# Antibody Fv mutations at an acidic site on a DUF2293 protein

A lone phenylalanine stood out among the acidic side chains of a largely helical site on the target, a DUF2293 domain-containing protein from Hyphomicrobiales. The binder was an antibody Fv, and each round applied mutations to the current lead, the best design so far. All structures and effects on binding were computed, so they are plausible estimates, not measurements.

Target sequence: MTTHKQRAIAKALTALLPAAPFADAEEIRRAATAPHMKHLPPTIALWLATIAYIRHTYTDYDSLRDEGYDKDSARHFTCDAINEKLAEWNATRYLDPNEREE

Starting Fv: VH: QVQLVQSGAEVKKPGASVKVSCKASGYTSNIPVIHWVRQAPGQGLEWMGRINIVIGKTKYAPRLQDRVTMTRDTSTSTVYMELSSLRSEDTAVYYCARGSVQRLLSIAYWGQGTTVTVSS VL: DVVMTQSPLSLPVTLGQPASISCKSSQSLQKKPGVYMLNWFQQRPGQSPRRLIYEASNRDSGVPDRFSGSGSGTDFTLKISRVEAEDVGVYYCMQSLQLPFTFGQGTRLEIK

Predicted starting complex, target first:
């Protein structure tokens, strides 16, 4: 990951999540700069990292999957929780429940 | 928001069964689980079990598992709790309950309660 | 089963004074670092329970800020900074870490 791309992700993060706590923002930035993300445009990498982080950290997604709900059902039930967290962080983009992810 | 509306009061004799309904009114697409909790007169709260609405999977409190059955009717957005072999100790208010957006599998919002009286 | 023990069971309080309710669990309620699956409910006379606090310290929407929750591990506290007449009722803690969910015995708050 180049220094230029790392700076682009950091700038995009501040624009996307201006009120995210430092610890959460750092985890998201780290995820967005991961090797498997390096071929993605910075704004796309950041968005995917943001949604995955919130889903696994601040929702019952993993617990729903453990109960036997499939991926689409678990995403359906947790969409509002993701958007509430994004709103709490004053995000500029929100998850559309009909939008395909990754 | 989604309100949980329960069926009316029941009076039963020992040995009978009771079936209490809990209907989710309003938008129901975001309720994966309904819990049942009971409260004997002047007593605390006892968790009875839960049902996963889409899957139909149930989990019951071990103390009640031989006598309790939970089912759902997805066409009417209604869940049912049936308790068999009733005893006077089963006299209680029976509540259905659901989680919140932040913790969908827990208990946050409660129905109005259904009084079940078991007397000889 | 996780045993939940509340104290006191009866709590007479003068209007405007603070109140504190203790809840202890027989095992840690930690789900992950900093996250404890402990809930507080208020049941006013003749009403269904209402959740006040989830995950030990998070106040639900619409709950007055005079209510606060704290604690970790096995020891948790609900505080009311200035008791009001509408606070009369029974308060329950509940663990939601594992099934069956279990409640404390309840604490009856009364105005003396």
């Amino acid at each position: 990951m180049t220094t230029h791309k790392q700076r682009a992700i950091a700038k995009a993060l501040t624009a996307l999540l201006p009120a995210a706590p430092f610890a959460d923002a750092e985890e998201i930035r780290r995820a967005a700069t991961a090797p498997h993300m390096k071929h993605l445009p910075p704004t796309i990498a950041l968005w995917l990292a943001t949604i995955a982080y919130i889903r696994h950290t601040y929702t019952d997604y993993d617990s729903l999957r453990d109960e036997g709900y499939d991926k689409d059902s678990a995403r359906h039930f947790t969409c509002d929780a993701i958007n509430e967290k994004l709103a709490e962080w004053n995000a500029t983009r929100y998850l559309d429940p009909n939008e395909r992810e990754e | 928001q989604v309100q949980l509306v329960q069926s009316g009061a029941e009076v039963k004799k020992p040995g009978a069964s009771v079936k209490v309904s809990c209907k989710a009114s309003g938008y129901t697409s975001n309720i994966p689980v309904i819990h049942w909790v009971r409260q004997a007169p002047g007593q605390g709260l006892e968790w009875m079990g839960r049902i996963n609405i889409v899957i139909g999977k149930t989990k019951y409190a071990p103390r009640l598992q031989d006598r309790v059955t939970m089912t759902r009717d997805t066409s009417t957005s209604t869940v049912y709790m049936e308790l068999s072999s009733l005893r006077s100790e089963d006299t209680a208010v029976y509540y259905c309950a659901r989680g919140s957006v932040q913790r969908l599998l827990s208990i946050a919002y409660w129905g109005q309660g259904t009084t079940v009286t078991v007397s000889s | 089963d996780v045993v939940m023990t509340q104290s006191p069971l009866s709590l007479p309080v003068t209007l405007g004074q603070p109140a504190s309710i203790s809840c202890k669990s027989s095992q840690s309620l930690q789900k992950k670092p900093g996250v404890y699956m402990l809930n507080w409910f208020q049941q006013r006379p003749g009403q269904s329970p209402r959740r006040l606090i989830y995950e030990a310290s998070n106040r639900d929407s619409g709950v007055p800020d005079r209510f606060s929750g704290s604690g970790s591990g096995t020891d948790f506290t609900l505080k009311i900074s200035r008791v009001e007449a509408e606070d009369v009722g029974v308060y329950y803690c509940m663990q939601s870490l594992q099934l069956p969910f279990t409640f404390g015995q309840g604490t009856r708050l009364e105005i003396k």

Binder residues are marked HC (heavy chain) or LC (light chain), and unmarked residues belong to the target. Numbering is sequential along each chain and follows no antibody scheme.

## The flanks of the site

Round 1 put proline in place of HC Val101, a CDR3 residue that rested against the target's Asp80, Ala81 and Glu84. With this mutation, the Fv was predicted to bind about equally well, and the starting design remained the lead. Proline only grazed Ala81 and Glu84, suggesting that a compact side chain sufficed here even with looser packing.

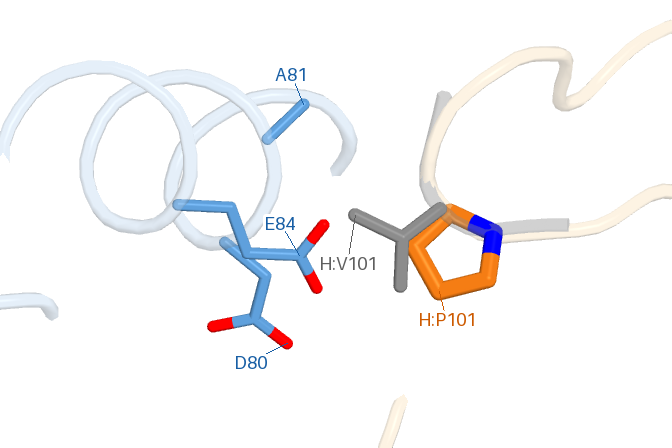
Proline in place of HC Val101, with the old side chain in gray, the new one in orange, and target Asp80, Ala81 and Glu84 in blue. In every panel, a dashed line is a polar contact in that particular model; the discussion ignores those that don't recur across predictions.

Round 2 put alanine in place of LC Lys32, a CDR1 residue hydrogen-bonded to the backbone of Thr57. The variant was expected to bind better and became the current lead. Alanine hardly reached Thr57, but HC Arg103 gained hydrogen bonds to the Thr57 and Thr59 backbones and packed against Tyr58, while HC Pro32 lost contact with Tyr69. The long, positive lysine may have kept the similarly charged arginine from settling there.

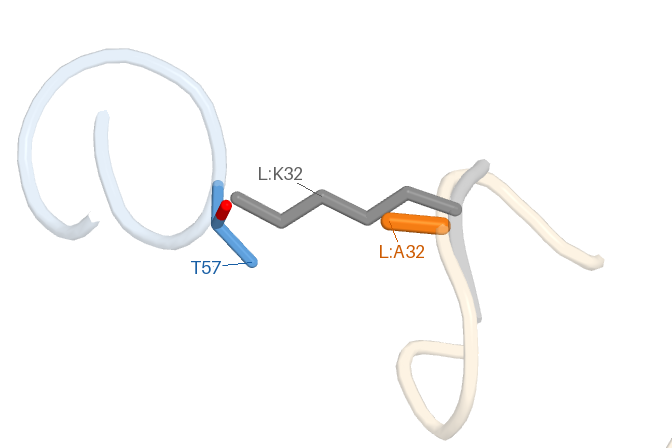
Alanine in place of LC Lys32 near target Thr57, with the old binder laid onto the new pose.

Round 3 combined asparagine in place of HC Arg50 with lysine in place of HC Asn52, both in CDR2. The arginine had formed a salt bridge with Glu67, while HC Asn52 had hydrogen-bonded to Glu67 and Tyr69 and leaned on the latter. For this variant, predicted affinity declined, and it was dropped. HC Asn50 made no stable contact, although HC Lys52 formed its own bridge to Glu67, and the backbones of HC Pro32 and HC Ile53 gained bonds to Tyr69. The relocated charge was perhaps a poor substitute, but neither mutation was tested alone.

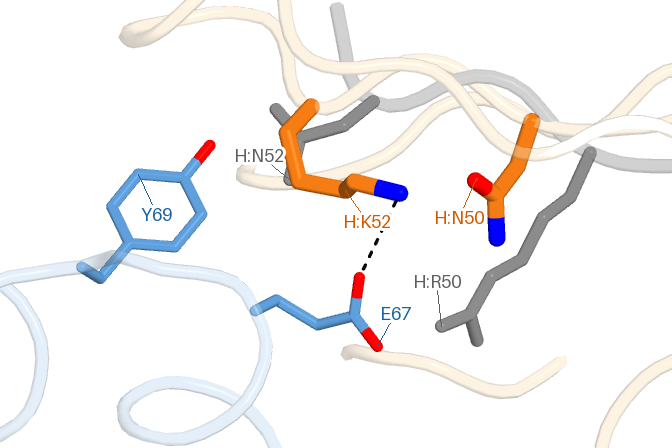
Asparagine in place of HC Arg50 and lysine in place of HC Asn52, with target Glu67 and Tyr69.

Round 4 put arginine in place of HC Gln102, which had hydrogen-bonded to Glu84, and histidine in place of LC Ala32, which had skimmed Thr57. Together they made modelled binding stronger, and both were carried forward. The arginine formed salt bridges with Glu84 and Glu88, though it lay near the positive Lys85. The histidine bonded to the His56 backbone and packed against His56 and Thr57. Either the charge pairing or the closer fit could have explained the gain.

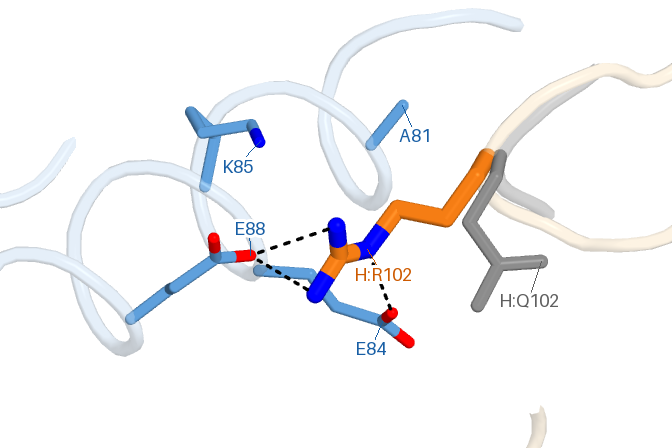
Arginine in place of HC Gln102, with target Ala81, Glu84, Lys85 and Glu88.

## The Leu64 patch and the periphery

Round 5 put phenylalanine in place of HC Leu105 and lysine in place of LC His32. The leucine had lain against Asp60, Ser63 and Leu64, with its backbone bonded to Asp60, and the histidine had engaged His56 and Thr57. The model indicated severely impaired binding, so the lead was unchanged. Phenylalanine reached Glu67 but lost the backbone bond, and lysine only brushed Thr57. HC Arg103 also lost the contacts it had acquired in round 2, and new contacts elsewhere evidently did not compensate. This fitted the proposed conflict between lysine and arginine, although the bulky ring may have contributed.

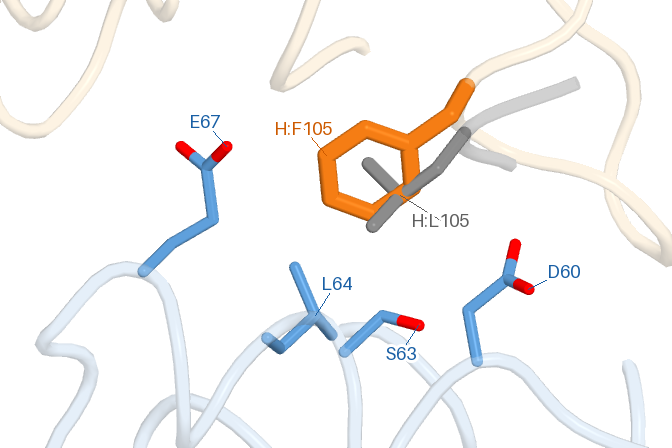
Phenylalanine in place of HC Leu105, with target Asp60, Ser63, Leu64 and Glu67.

Round 6 put tyrosine in place of HC Ser29, which had grazed Phe77, and asparagine in place of HC Lys57, which had grazed Asp66 and Glu67. With both mutations, the Fv was predicted to bind about as well as the lead, and neither was kept. Tyrosine found no lasting contact and asparagine scarcely met Glu67, so both positions appeared peripheral.

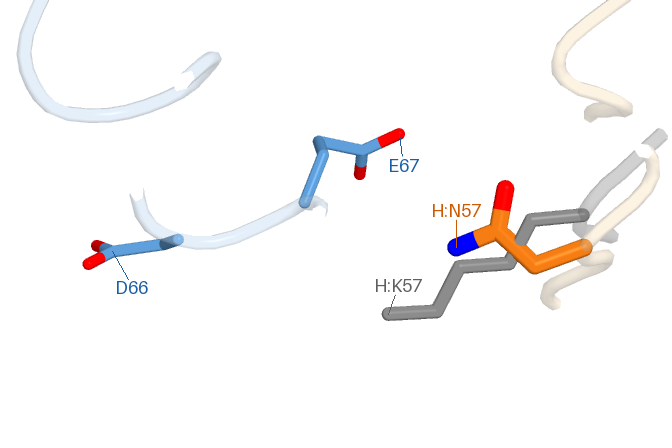
Asparagine in place of HC Lys57, with target Asp66 and Glu67.

Round 7 paired arginine in place of HC Leu105, which had covered Asp60, Ser63 and Leu64, with serine in place of LC His32, the partner of His56 and Thr57. The variant was expected to bind far worse and was discarded. It could not be placed reliably on the target, so no contacts were available to explain the loss or to divide it between the mutations.

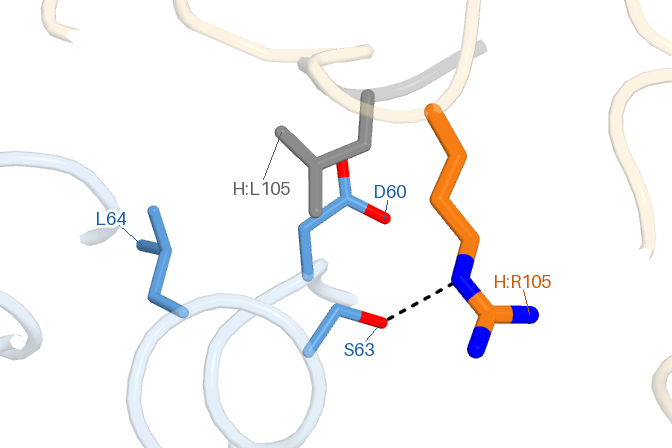
Arginine in place of HC Leu105, with target Asp60, Ser63 and Leu64.

Round 8 put threonine in place of HC Ser29, at the fringe of Phe77. For this variant, computed affinity held roughly steady, and the lead kept its serine. Threonine made no persistent contact, again suggesting that this CDR1 position contributed little.

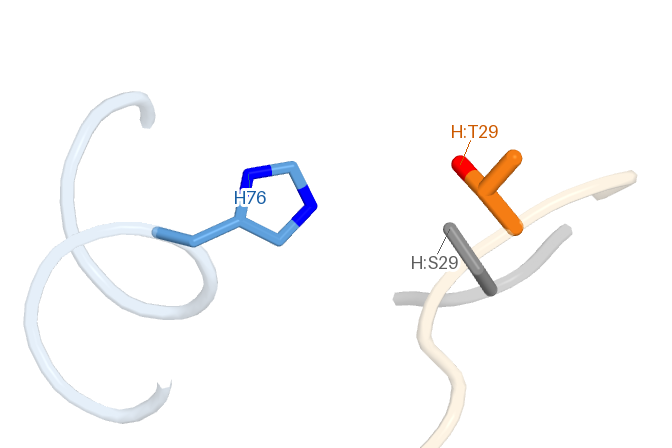
Threonine in place of HC Ser29, with target His76.

Round 9 put isoleucine in place of HC Ser29, beside Phe77, and glutamine in place of HC Arg102, which had bridged to Glu84 and Glu88. The pair made little difference to predicted binding and was not adopted. Isoleucine did not settle on the target, glutamine packed against Glu84 and hydrogen-bonded to it, and HC Val101 lost its contact with Glu84. The arginine's salt bridges thus seemed dispensable. Unless isoleucine had masked a loss, LC His32 was the likelier source of the gain in round 4.

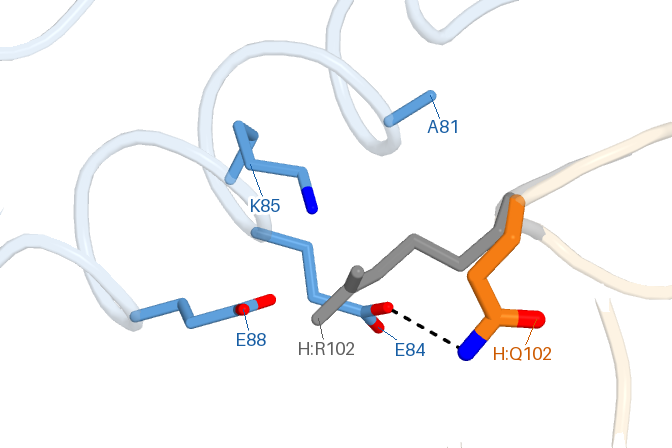
Glutamine in place of HC Arg102, with target Ala81, Glu84, Lys85 and Glu88.

Round 10 put threonine in place of LC His32, which had bonded to the His56 backbone and lain against His56 and Thr57. The model returned greatly impaired binding, and histidine was retained. Threonine kept only the packing against Thr57. Its short side chain probably could not reach His56 as the histidine ring did.

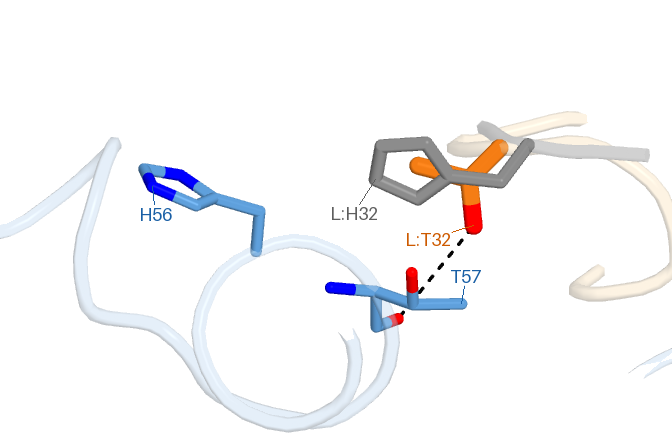
Threonine in place of LC His32, with target His56 and Thr57.

Round 11 put histidine in place of HC Leu105, the residue spanning Asp60, Ser63 and Leu64. With this mutation, the Fv was predicted to bind worse, and leucine stayed. Histidine preserved those contacts, including the backbone bond to Asp60, and added a hydrogen bond to Glu67, so the contacts alone did not explain the decline. A polar ring may have suited the nonpolar Leu64 less well than leucine did.

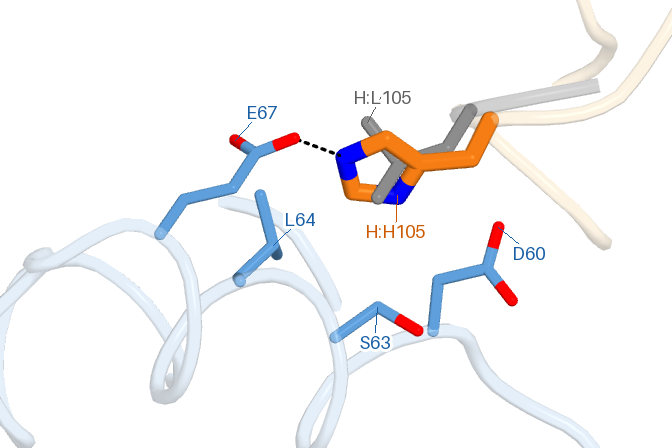
Histidine in place of HC Leu105, with target Asp60, Ser63, Leu64 and Glu67.

## The HC CDR2 and CDR3 surfaces

Round 12 put aspartate in place of HC Asn52, which had hydrogen-bonded to Glu67 and Tyr69. The variant was expected to bind better and became the current lead. Aspartate kept the bond and packing with Tyr69 but brought a negative charge near Glu67, normally a penalty. Meanwhile, HC Lys59 gained a salt bridge with Glu67, and HC Val54 came against Phe77. The benefit was plausibly indirect, with these neighbouring contacts outweighing the repulsion.

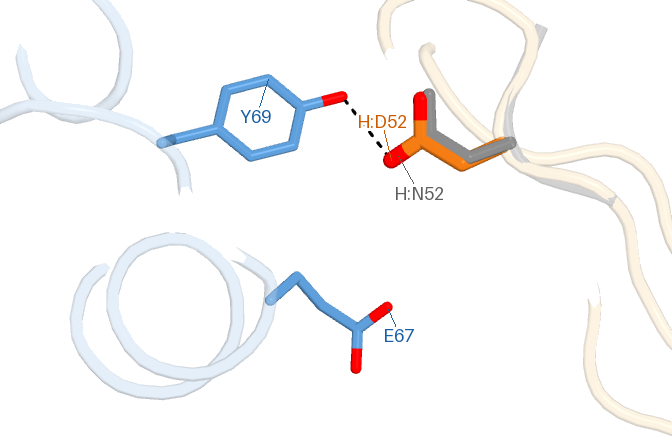
Aspartate in place of HC Asn52, with target Glu67 and Tyr69.

Round 13 put tyrosine in place of HC Val101, which had sat against Asp80, Ala81 and Glu84. For this variant, predicted affinity fell sharply, and the mutation was rejected. Tyrosine touched the same residues, and HC Asp52 no longer lay close to Glu67, so the contacts offered no clear cause. Since proline had been tolerated, the large ring may have been too bulky against this helix.

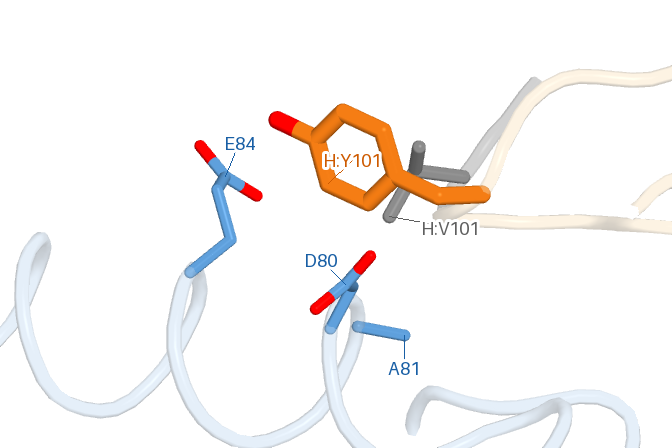
Tyrosine in place of HC Val101, with target Asp80, Ala81 and Glu84.

Round 14 put isoleucine in place of HC Val54, which had contacted Tyr69 and Phe77. The mutation left modelled binding about the same, and the lead kept valine. Isoleucine met the same aromatic residues, and its extra carbon apparently added little.

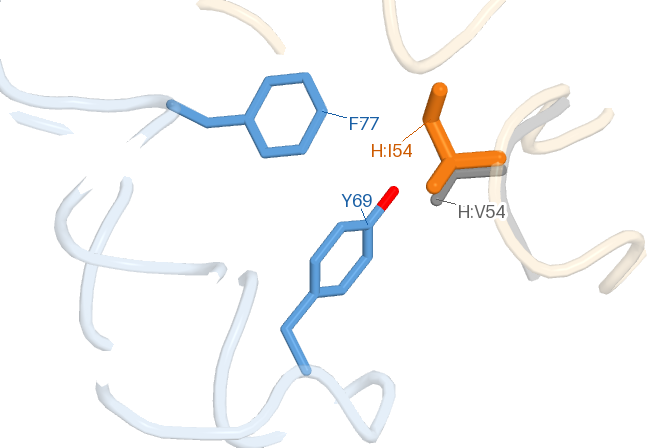
Isoleucine in place of HC Val54, with target Tyr69 and Phe77.

Round 15 put aspartate in place of HC Leu104, which had packed against Phe77 and bonded through its backbone to Asp60. The model showed strongly impaired binding, and the variant was set aside. Those contacts persisted, and HC Pro32 gained packing against Leu64, so the cause probably lay in side-chain chemistry. A carboxylate is costly to strip of water beside a phenyl ring, and this site was already acidic.

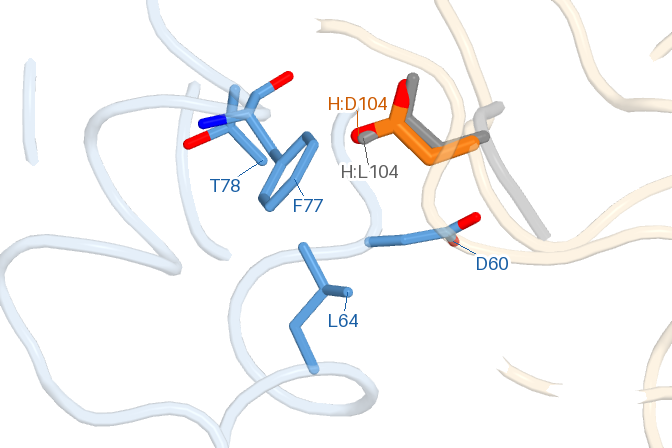
Aspartate in place of HC Leu104, with target Asp60, Leu64, Phe77 and Thr78.

Round 16 put lysine in place of HC Arg50, a salt-bridge partner of Glu67. With this mutation, the Fv was predicted to bind about equally well, and arginine remained. Lysine maintained the bridge, although HC Lys59 lost its own. Either positive side chain seemed adequate here.

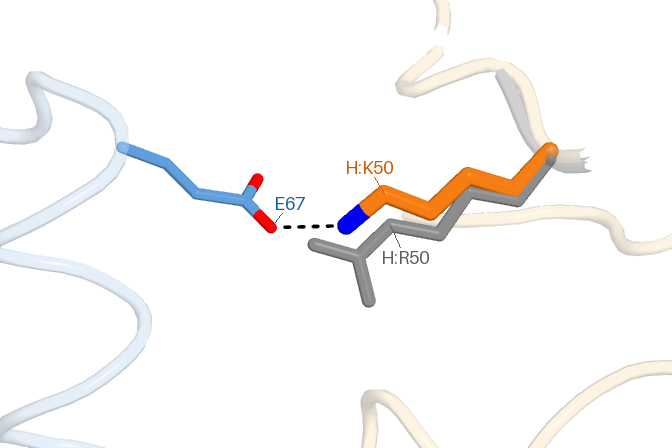
Lysine in place of HC Arg50, with target Glu67.

Round 17 put lysine in place of HC Arg103, which had bridged to Asp60, bonded to the Thr57 and Thr59 backbones, and packed against Tyr58 and Thr59. The variant was expected to bind far worse and was not kept. Lysine retained only the salt bridge, and among other shifts HC Leu105 lost its backbone bond to Asp60. Charge alone appeared insufficient, probably because lysine lacks arginine's flat guanidinium group, which donates hydrogen bonds in several directions.

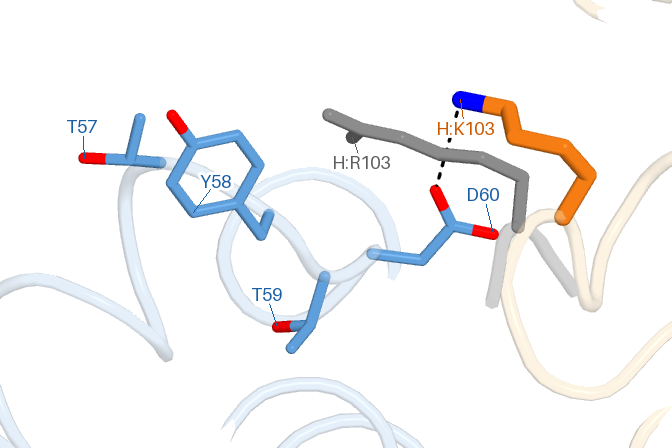
Lysine in place of HC Arg103, with target Thr57, Tyr58, Thr59 and Asp60.

## The interface as a whole

The best design was the lead from round 12, which was predicted to bind far better than the start and had a confidently modelled interface. It carried aspartate in place of HC Asn52, arginine in place of HC Gln102 and histidine in place of LC Lys32.

Final Fv: VH: QVQLVQSGAEVKKPGASVKVSCKASGYTSNIPVIHWVRQAPGQGLEWMGRIDIVIGKTKYAPRLQDRVTMTRDTSTSTVYMELSSLRSEDTAVYYCARGSVRRLLSIAYWGQGTTVTVSS VL: DVVMTQSPLSLPVTLGQPASISCKSSQSLQKHPGVYMLNWFQQRPGQSPRRLIYEASNRDSGVPDRFSGSGSGTDFTLKISRVEAEDVGVYYCMQSLQLPFTFGQGTRLEIK

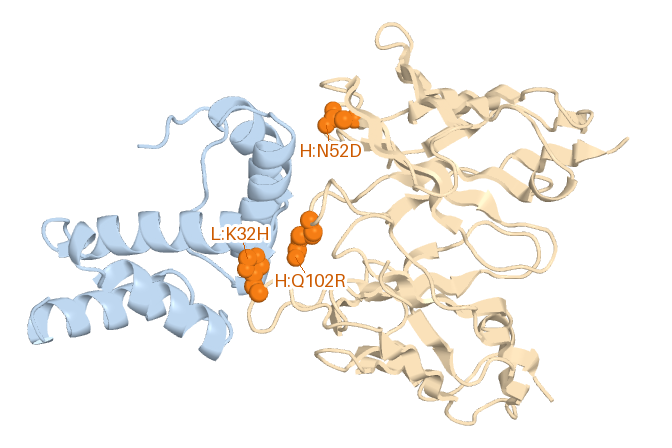
The whole final complex, with the target in pale blue, the binder in pale orange, and side chains that differ from the start as orange spheres.

The predictions favored an interface carried by HC CDR3 and supported by LC His32 against His56 and Thr57. Within that CDR3, they favored arginine at HC 103 for Asp60 and the adjoining backbone, leucine at HC 104 for Phe77, leucine at HC 105 for the Leu64 patch, and a compact residue such as valine or proline at HC 101. In HC CDR2, they favored aspartate at HC 52 beside Tyr69, valine or isoleucine at HC 54 against the aromatic residues, and arginine or lysine at HC 50 facing Glu67. HC 29 tolerated varied side chains, and HC 102 appeared to accept glutamine as well as arginine.

The changes to avoid, by the same predictions, were a bulky aromatic at HC 101, lysine at HC 103, an acid at HC 104, histidine at HC 105, and lysine or threonine at LC 32. Phenylalanine and arginine at HC 105 were also disfavored, as was moving the positive charge from HC 50 to HC 52, although these were examined only in paired mutations.